# Minibinder variants against a ginger DUF7795 protein

The target was the DUF7795 domain-containing protein from Zingiber officinale.

Target sequence: MELTAEVAVTADTNVQVLNRKLELDRVYSKLGEKITGIFRDYMTKVTEFEELADVGKRFLTGFHRVTAMFRTVELQKTSNNISRIIDANWNEHMKTYVEAGCKQQSQSVQNMYNSHSCVLGLRDNLKNAEALLNELDCLKEDAIAVTEAATKSATALDDSFCEEMLKDISFEEEKEPLPKHPQDTSISEVMLMKIISDMLKLDYAMQKNIVLNLNIGTSVSELEGCCLLWNLHPYIDDDIIHRAWQYVPSHDQSSR

Starting minibinder: SVDVDIEVKDLVITVTIIDPDGEVTILTFPISPDSDVIVFQPKFGDVTFVQIIFTDKDGDERVAYILIDGKQKEIQVLVQEANANN

Folding the sequences together gives this model.
């Protein structure tokens, strides 16, 4: 009688609970697939940023080396009187003297041009690094937007589910576990993207400060400090980067 | 397209630089009365370079390096000791 009707209503409610749980599982599984795809693209661009930092290191080391060579070169004088004699009465002795002096001055100028070329290379490297930071920020924001959309969908399903269940039953067992692997992984991946972006922005700001203050007059001791600081990457936590690679199981760990 | 004029007058070396946009930069280097002034002005692509060897007003031998990158609109100056033999 009434017990039979109550049992039938309970059975129908259990089927709806299972269906809602399956729909929630699908939402979270799709979220996980999207976030993991974005995160792999993100970590690829982190590798590109690290590669740009290595290119920048080579330009900075080149600038340091050439600047140190420039500061130790002695200069030979060639007076205006000698230049006038060469024009009027060229001979082998005067030619040898002038060529030795011209080679010394030409080498000093070539070293200064080479050091300027290194600074131009560093400036271009900064431009490329800034573009990568913007791309990383876009991927991070895409991941955040995807997560928010999925949370909204999951909340709508839960609200509908809760209204049905308030009519009838305890749900302790059926409220047990939302699919925590995809959602937990996605949360970690989004948080890693936030943390890594902040670290890379600080590393970039350091690189930018170094590069914008370089010129032909920069002291050798200041350059030694700049090279050391660049190599240390003081704002990069390697444990965080290592943890991020754990979420990319096919990645070649030797590429750093 | 960068123009450089170098004049020695009244114990001053005056370097006048006119960039492709017509902007003028003037650099001056005071010299001693007995200074020899030696100028070397090579060109390396779009970069004009000026090297000036002189004796400054204090009697020290100096070299001025002037780097002019018209494309970057950049002028850099370095003055250092020219002669280690003294």
């Amino acid at each position: 009688m009434e017990l039979t009707a109550e049992v039938a209503v309970t059975a129908d409610t259990n089927v709806q609970v299972l269906n809602r749980k399956l729909e929630l599982d699908r939402v979270y599984s799709k979220l996980g697939e999207k976030i993991t795809g974005i995160f792999r693209d993100y970590m690829t661009k982190v590798t590109e940023f690290e590669e740009l930092a290595d290119v920048g290191k080579r330009f900075l080391t080149g600038f340091h080396r050439v600047t140190a060579m420039f500061r130790t070169v002695e200069l030979q004088k060639t007076s205006n009187n000698i230049s006038r004699i060469i024009d009027a009465n060229w001979n082998e002795h005067m030619k040898t003297y002038v060529e030795a002096g011209c080679k010394q001055q030409s080498q000093s100028v070539q070293n200064m041009y080479n050091s300027h070329s290194c600074v131009l290379g560093l400036r271009d490297n900064l431009k490329n690094a800034e573009a990568l930071l913007n791309e990383l920020d876009c991927l991070k924001e895409d991941a955040i937007a995807v997560t928010e959309a999925a949370t909204k969908s999951a909340t709508a399903l839960d609200d509908s589910f809760c209204e049905e269940m308030l009519k009838d039953i305890s749900f302790e067992e059926e409220k047990e576990p939302l699919p925590k692997h995809p959602q937990d992984t996605s949360i970690s991946e989004v948080m890693l993207m936030k943390i890594i972006s902040d670290m890379l922005k600080l590393d970039y700001a350091m690189q930018k400060n170094i590069v914008l203050n370089l010129n032909i007059g920069t002291s050798v001791s200041e350059l030694e400090g700049c090279c050391l600081l660049w190599n240390l990457h003081p704002y990069i936590d390697d444990d965080i980067i290592h943890r991020a690679w754990q979420y990319v199981p096919s990645h070649d760990q030797s590429s750093r | 397209s960068v123009d450089v004029d170098i004049e020695v007058k009244d114990l001053v070396i005056t370097v006048t630089i006119i960039d492709p946009d017509g902007e003028v930069t003037i650099l001056t280097f005071p010299i001693s009365p007995d200074s020899d002034v030696i100028v070397f002005q090579p060109k390396f692509g779009d970069v004009t370079f000026v090297q000036i060897i002189f004796t400054d007003k204090d009697g020290d031998e100096r070299v001025a390096y002037i780097l002019i990158d018209g494309k970057q609109k950049e002028i850099q100056v370095l003055v250092q000791e020219a002669n280690a033999n003294n």

All structures and effects on binding below were computed predictions, and none was measured.

## Ile38Gln and Leu78Tyr

The binder swaps Ile38Gln and Leu78Tyr were predicted to be harmful relative to the starting design, which served as the reference. Ile38 on strand 4 had rested against target Thr78, and Leu78 on strand 7 against target Phe70 and Ile216. More polar side chains may have suited these contacts poorly, but the design could not be placed reliably on the target and was dropped.

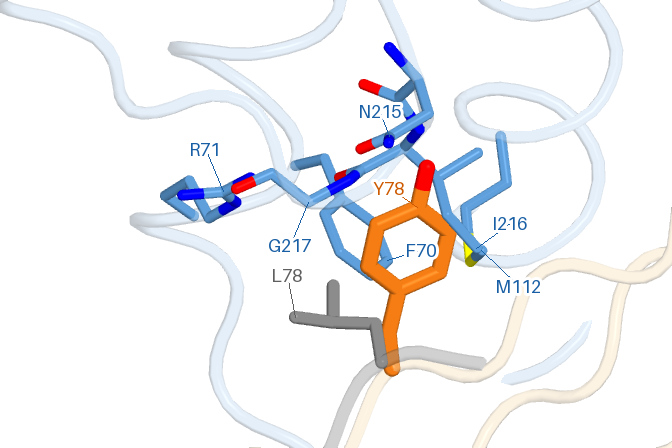
Leu78Tyr overlaid on the reference pose near target Phe70 and Ile216, with the old side chain gray, the new one orange and target residues blue. Throughout, dashed lines are the polar contacts of just the one model drawn; the text follows the consensus of the predictions, so the two can differ.

## Phe40Tyr, Gln76Lys and Ala82Gly

With Phe40Tyr, Gln76Lys and Ala82Gly, the design was expected to be a weaker binder and was set aside. Phe40 on strand 4 had covered target Gln105, Ser106 and Val109, while loop residue Ala82 only grazed target Leu75. Gln76 on strand 7 had lain against target Asn215 and Ile216, hydrogen bonding to the latter's backbone. Lysine may not have reproduced that bond, though no dependable pose emerged to show it.

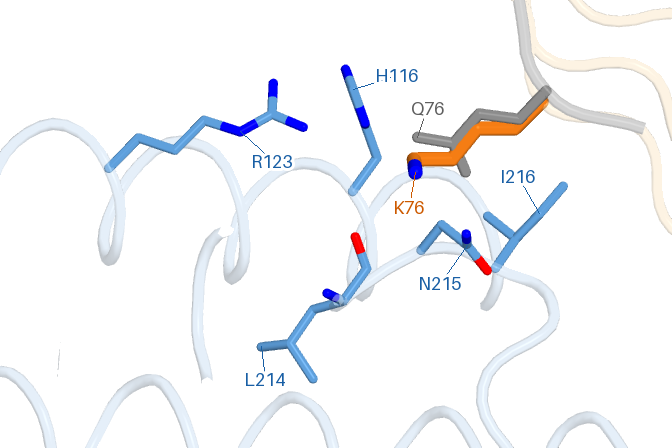
Gln76Lys overlaid on the reference pose beside target Asn215 and Ile216.

## Val47Tyr, Phe49Tyr and Leu67Tyr

The predicted effect of Val47Tyr, Phe49Tyr and Leu67Tyr was negative, so the reference stood. On strand 5, Val47 had met target Tyr113, and Phe49 target Val109 and Met112. Leu67 on strand 6 had bridged target His116 and Ile216. The new arrangement was uncertain, but three tyrosines may have crowded this face of the target helix.

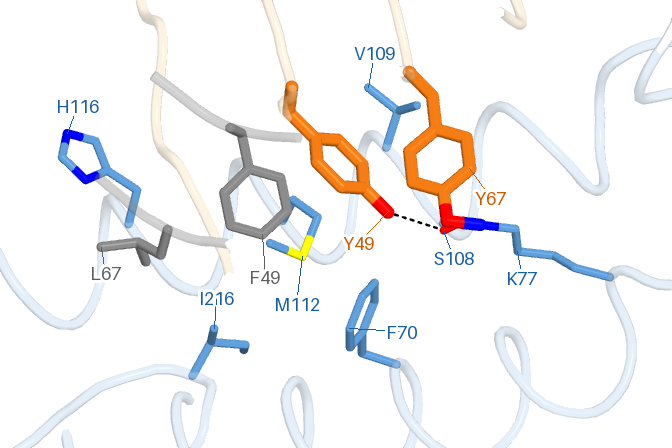
Phe49Tyr and Leu67Tyr with target Val109, Met112, His116 and Ile216.

## Val47Trp, Tyr65Leu and Glu74Asp

Val47Trp, Tyr65Leu and Glu74Asp were together predicted to be harmful and were not kept. Tryptophan added bulk where Val47 had met target Tyr113, and leucine removed a strand 6 ring that had contacted target Phe70 and Met112. Aspartate shortened the strand 7 side chain that had formed a salt bridge with target Arg123. Any of these could have mattered, and the design had no trustworthy placement.

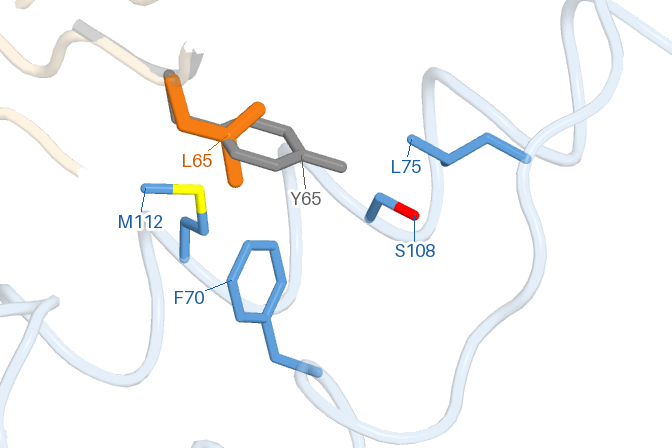
Tyr65Leu overlaid on the reference pose near target Phe70 and Met112.

## Phe40Ser and Leu78Val

A weaker binder was expected from Phe40Ser and Leu78Val, leaving the reference unchanged. Both swaps trimmed nonpolar side chains, one facing target Gln105, Ser106 and Val109, the other target Phe70 and Ile216. Lost hydrophobic contact was a plausible cause, although the binding mode remained unresolved.

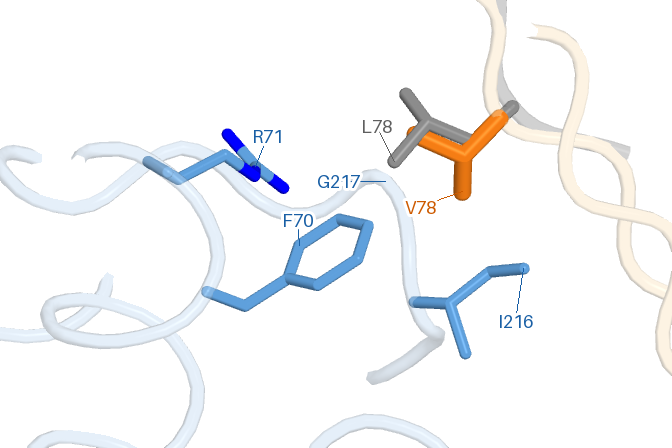
Leu78Val overlaid on the reference pose near target Phe70, Arg71 and Ile216.

## Phe40Val, Phe49Pro and Tyr65Phe

Phe40Val, Phe49Pro and Tyr65Phe were predicted to be very helpful, and this design became the reference. Val40 kept target Gln105 and Val109 but gave up Ser106. Pro49 met target Val109 and Met112, as phenylalanine had. Phe65, lacking the hydroxyl, retained target Phe70 and Met112 and added Val73, an entirely nonpolar set of partners.

The binder also shifted. Its Val47 and Asp69 settled against target His116, and its Gln51 gained a hydrogen bond to target Ser108. Binder Phe44, Val63 and Leu78 lost their respective contacts with target Val109, Leu75 and Phe70. Smaller side chains at 40 and 49 may have let the sheet sit better against the helix, even though proline often disrupts strands. No single swap could be credited.

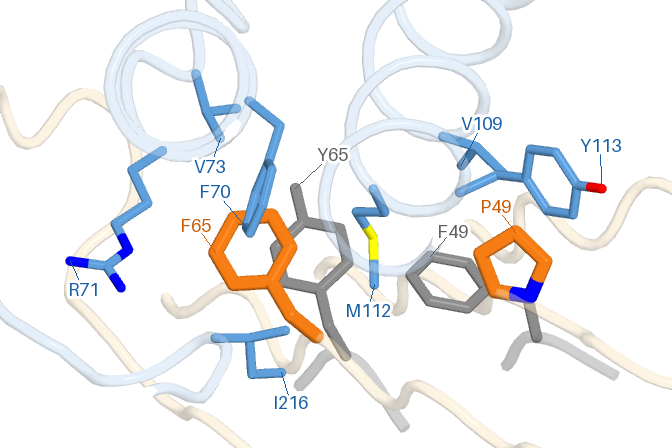
Tyr65Phe and Phe49Pro with target Phe70, Val73, Val109 and Met112.

## Pro49Trp, Gln51Tyr and Asn86Met

For Pro49Trp, Gln51Tyr and Asn86Met, the predicted effect was strongly negative, and the swaps were discarded. Pro49 and its strand 5 neighbor Gln51 had both lain against target Val109 and Met112, with Gln51 also bonding to target Ser108. The terminal Asn86 had contacted target Arg71 and Val220. No reliable complex was obtained, perhaps because two large rings could not fit against the helix.

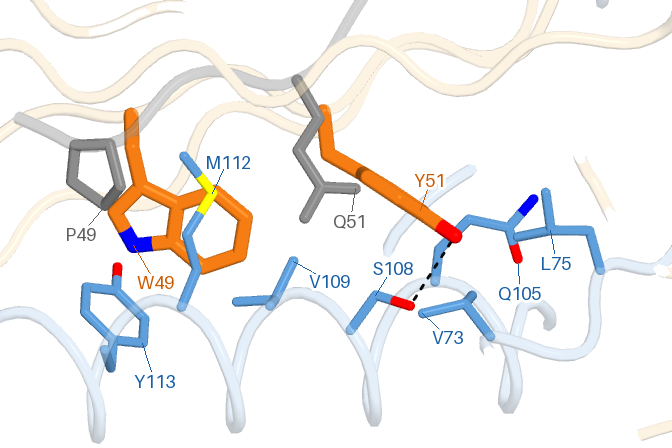
Gln51Tyr and Pro49Trp with target Ser108, Val109 and Met112.

## Pro42Glu and Gln51Leu

The design carrying Pro42Glu and Gln51Leu was expected to be a stronger binder and took over as the reference. Pro42 on strand 4 had pressed against target Val109, whereas Glu42 only brushed target Ser106 and Val109. Leu51 lost the glutamine's hydrogen bond and made just glancing contact with target Ser108 and Val109. These lighter contacts did not explain the gain.

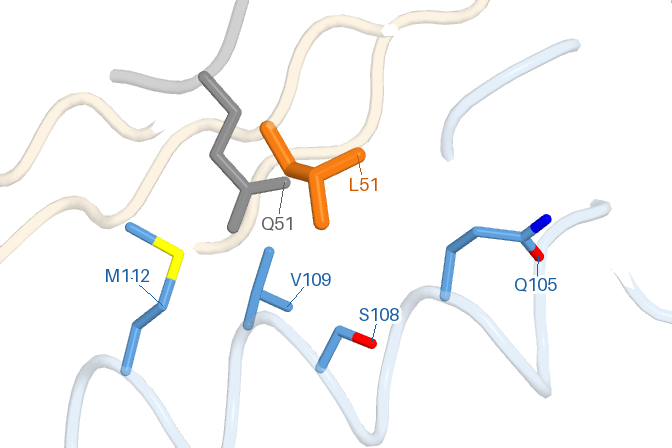
Gln51Leu with target Gln105, Ser108, Val109 and Met112.

## Lys9Glu, Leu67Tyr and Gln76Phe

Lys9Glu, Leu67Tyr and Gln76Phe were predicted to be very harmful and went no further. Lys9 on strand 1 had no consistent partner, but Leu67 had sat against target His116 and Ile216. A phenylalanine side chain at 76 could not make the glutamine's hydrogen bond to the backbone of target Ile216. Crowding and loss of that bond were possible causes, with no credible pose to confirm either.

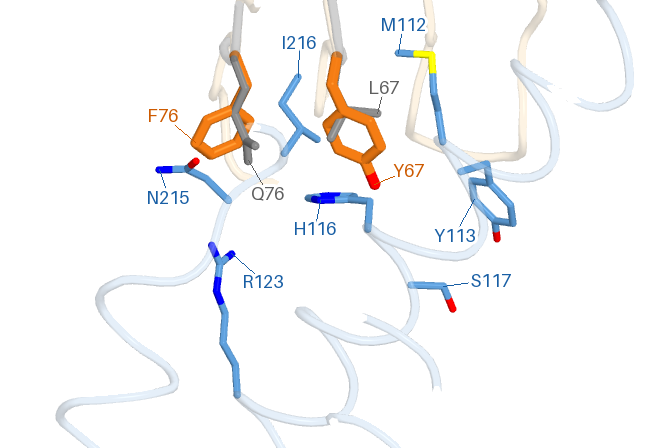
Gln76Phe and Leu67Tyr overlaid on the reference pose near target His116, Asn215 and Ile216.

## Ile18Thr, Ile38Ser and Leu51Gln

Ile18Thr, Ile38Ser and Leu51Gln were predicted to be harmless but brought no gain, so the reference stayed. Position 18 on strand 2 had no lasting target contact in either form. In a shifted pose, Ser38 traded faint contacts with target Arg84 and Ile86 for a hydrogen bond to target Gln105, and Gln51 recovered its bond to target Ser108. The result suggested that these bonds added little overall, and that Leu51 was not essential.

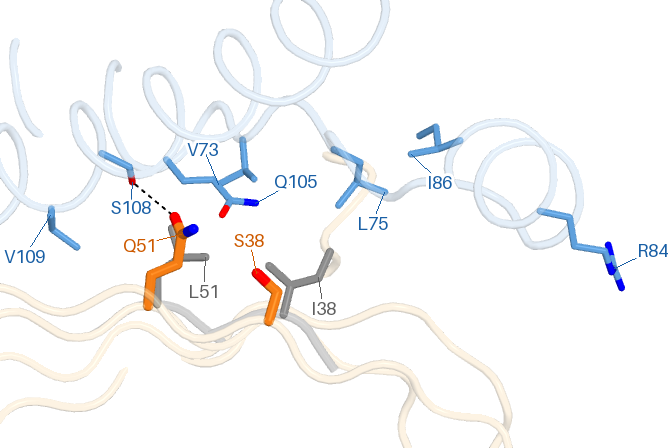
Leu51Gln and Ile38Ser with target Arg84, Ile86, Gln105 and Ser108.

## Lys9Glu and Gln41Ile

The predicted effect of Lys9Glu and Gln41Ile was neutral, and neither was adopted. The pose moved, but position 9 still had no regular partner. Position 41 on strand 4 went from skimming target Glu99 and Val109 to skimming target Tyr97. Tolerance of Lys9Glu here pointed to Leu67Tyr, Gln76Phe or both as the source of the earlier loss.

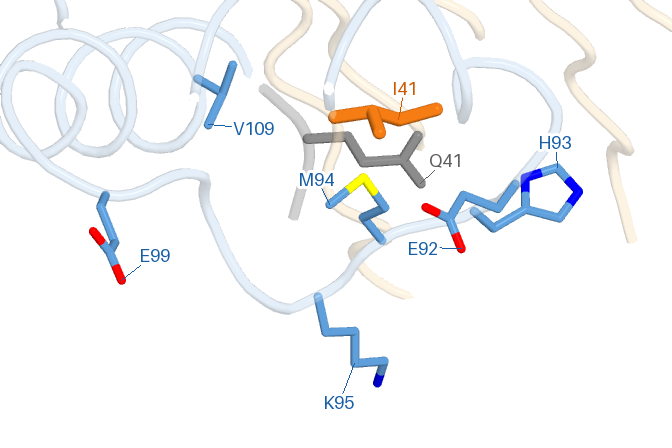
Gln41Ile with target Lys95, Glu99 and Val109.

## Asp5Glu, Gln41Ile and Val50Leu

With Asp5Glu, Gln41Ile and Val50Leu, the design was expected to bind about as well as the reference, which was retained. Neither Glu5 on strand 1 nor Ile41 engaged the target steadily. On strand 5, Leu50 lightly touched target Val109 as well as Met112, which valine had already grazed. A shift in pose also brought binder Leu51 against target Val109, without evident benefit.

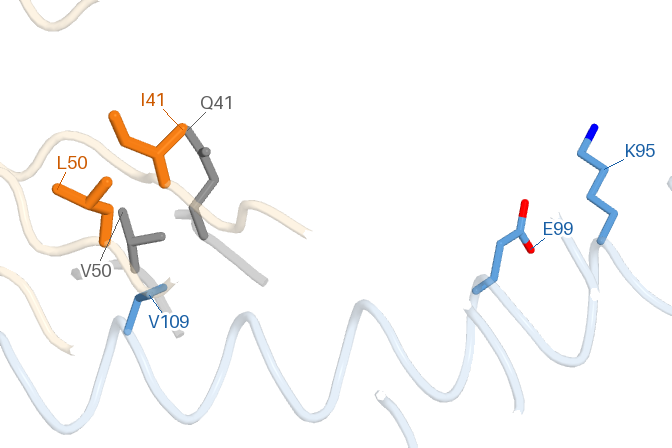
Gln41Ile and Val50Leu with target Lys95, Glu99 and Val109.

## Ile6Arg and Val37Ser

A much weaker binder was expected from Ile6Arg and Val37Ser, so both were dropped. Loop residue Val37 had made a nonpolar contact with target Ile86, for which serine was probably a poor substitute. Ile6 on strand 1 had no stable target contact, so arginine there may instead have disturbed the binder's fold. The design could not be positioned with confidence, and the two effects were not separated.

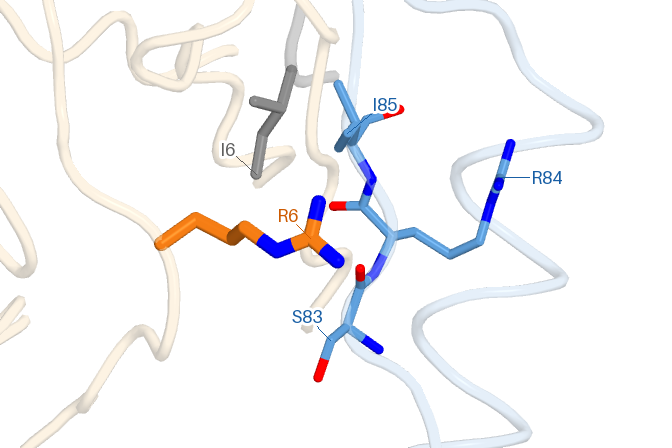
Ile6Arg overlaid on the reference pose near target Ser83, Arg84 and Ile85.

## Pro49Ile and Gln72Trp

Pro49Ile and Gln72Trp had a strongly negative predicted effect and were not carried forward. Pro49 had fitted against target Val109 and Met112, and loop residue Gln72 against target Leu120. The new contacts could not be established. Hydrophobicity alone may not have replaced proline's compact shape, or tryptophan may have been too large for its site.

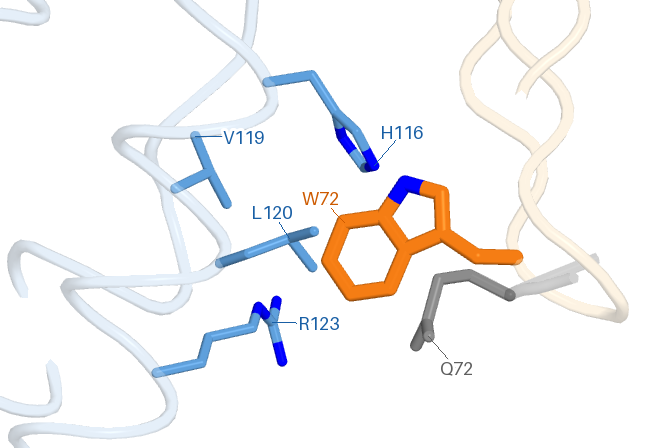
Gln72Trp with target His116, Val119, Leu120 and Arg123.

## Glu7Asp, Asp10Tyr and Val39Leu

Glu7Asp, Asp10Tyr and Val39Leu were predicted to be harmful, and the reference held. Position 7 on strand 1 and position 10 in a loop lacked persistent target contacts before and after. On strand 4, Val39 had grazed target Ile86, while Leu39 grazed target Val98 and Glu99. Such marginal contacts offered no clear explanation.

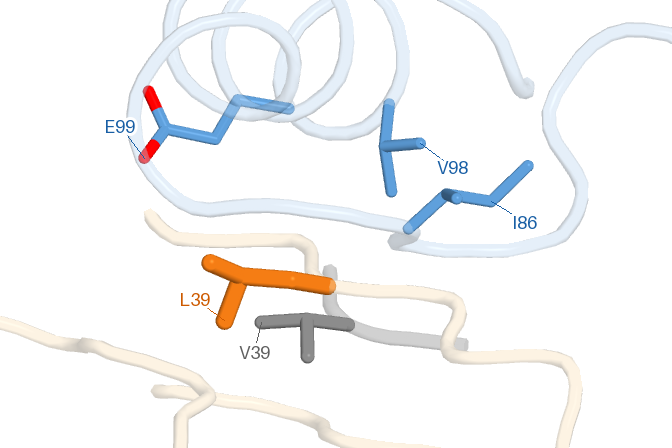
Val39Leu with target Ile86, Val98 and Glu99.

## Final design and what the target favors

The best design carried Phe40Val, Pro42Glu, Phe49Pro, Gln51Leu and Tyr65Phe. It had a confidently modelled interface and was expected to be a much stronger binder than the start.

Final sequence: SVDVDIEVKDLVITVTIIDPDGEVTILTFPISPDSDVIVVQEKFGDVTPVLIIFTDKDGDERVAFILIDGKQKEIQVLVQEANANN

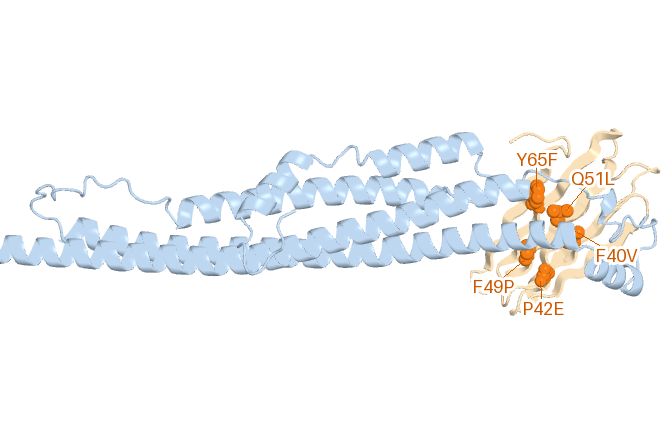
The whole final complex, with the target pale blue, the binder pale orange and side chains that differ from the start as orange spheres.

The predictions favored compact nonpolar binder residues along the target helix from Gln105 to His116, namely Val40, Val47 and Pro49, with loop residue Phe44 against target Gln110 and Tyr113. They also favored Phe65 among target Phe70, Arg71, Val73 and Met112, leucines at 67 and 78 against target Ile216, and Val37 against target Ile86. Polar side chains completed the interface: binder Asp69 bonded to target His116, Glu74 paired with target Arg123, and Gln76 and Gln80 bonded to the target backbone at Ile216 and Arg71, respectively.

Binder positions 5, 9, 18, 41 and 50 tolerated the swaps tried. The predictions disfavored designs that placed aromatic rings at 47, 51, 67, 72, 76 or 78, replaced Pro49 with something larger, put serine at 37 or 40, or removed the amide at 76. Because every swap came with others, these cautions apply most firmly to the combinations tested.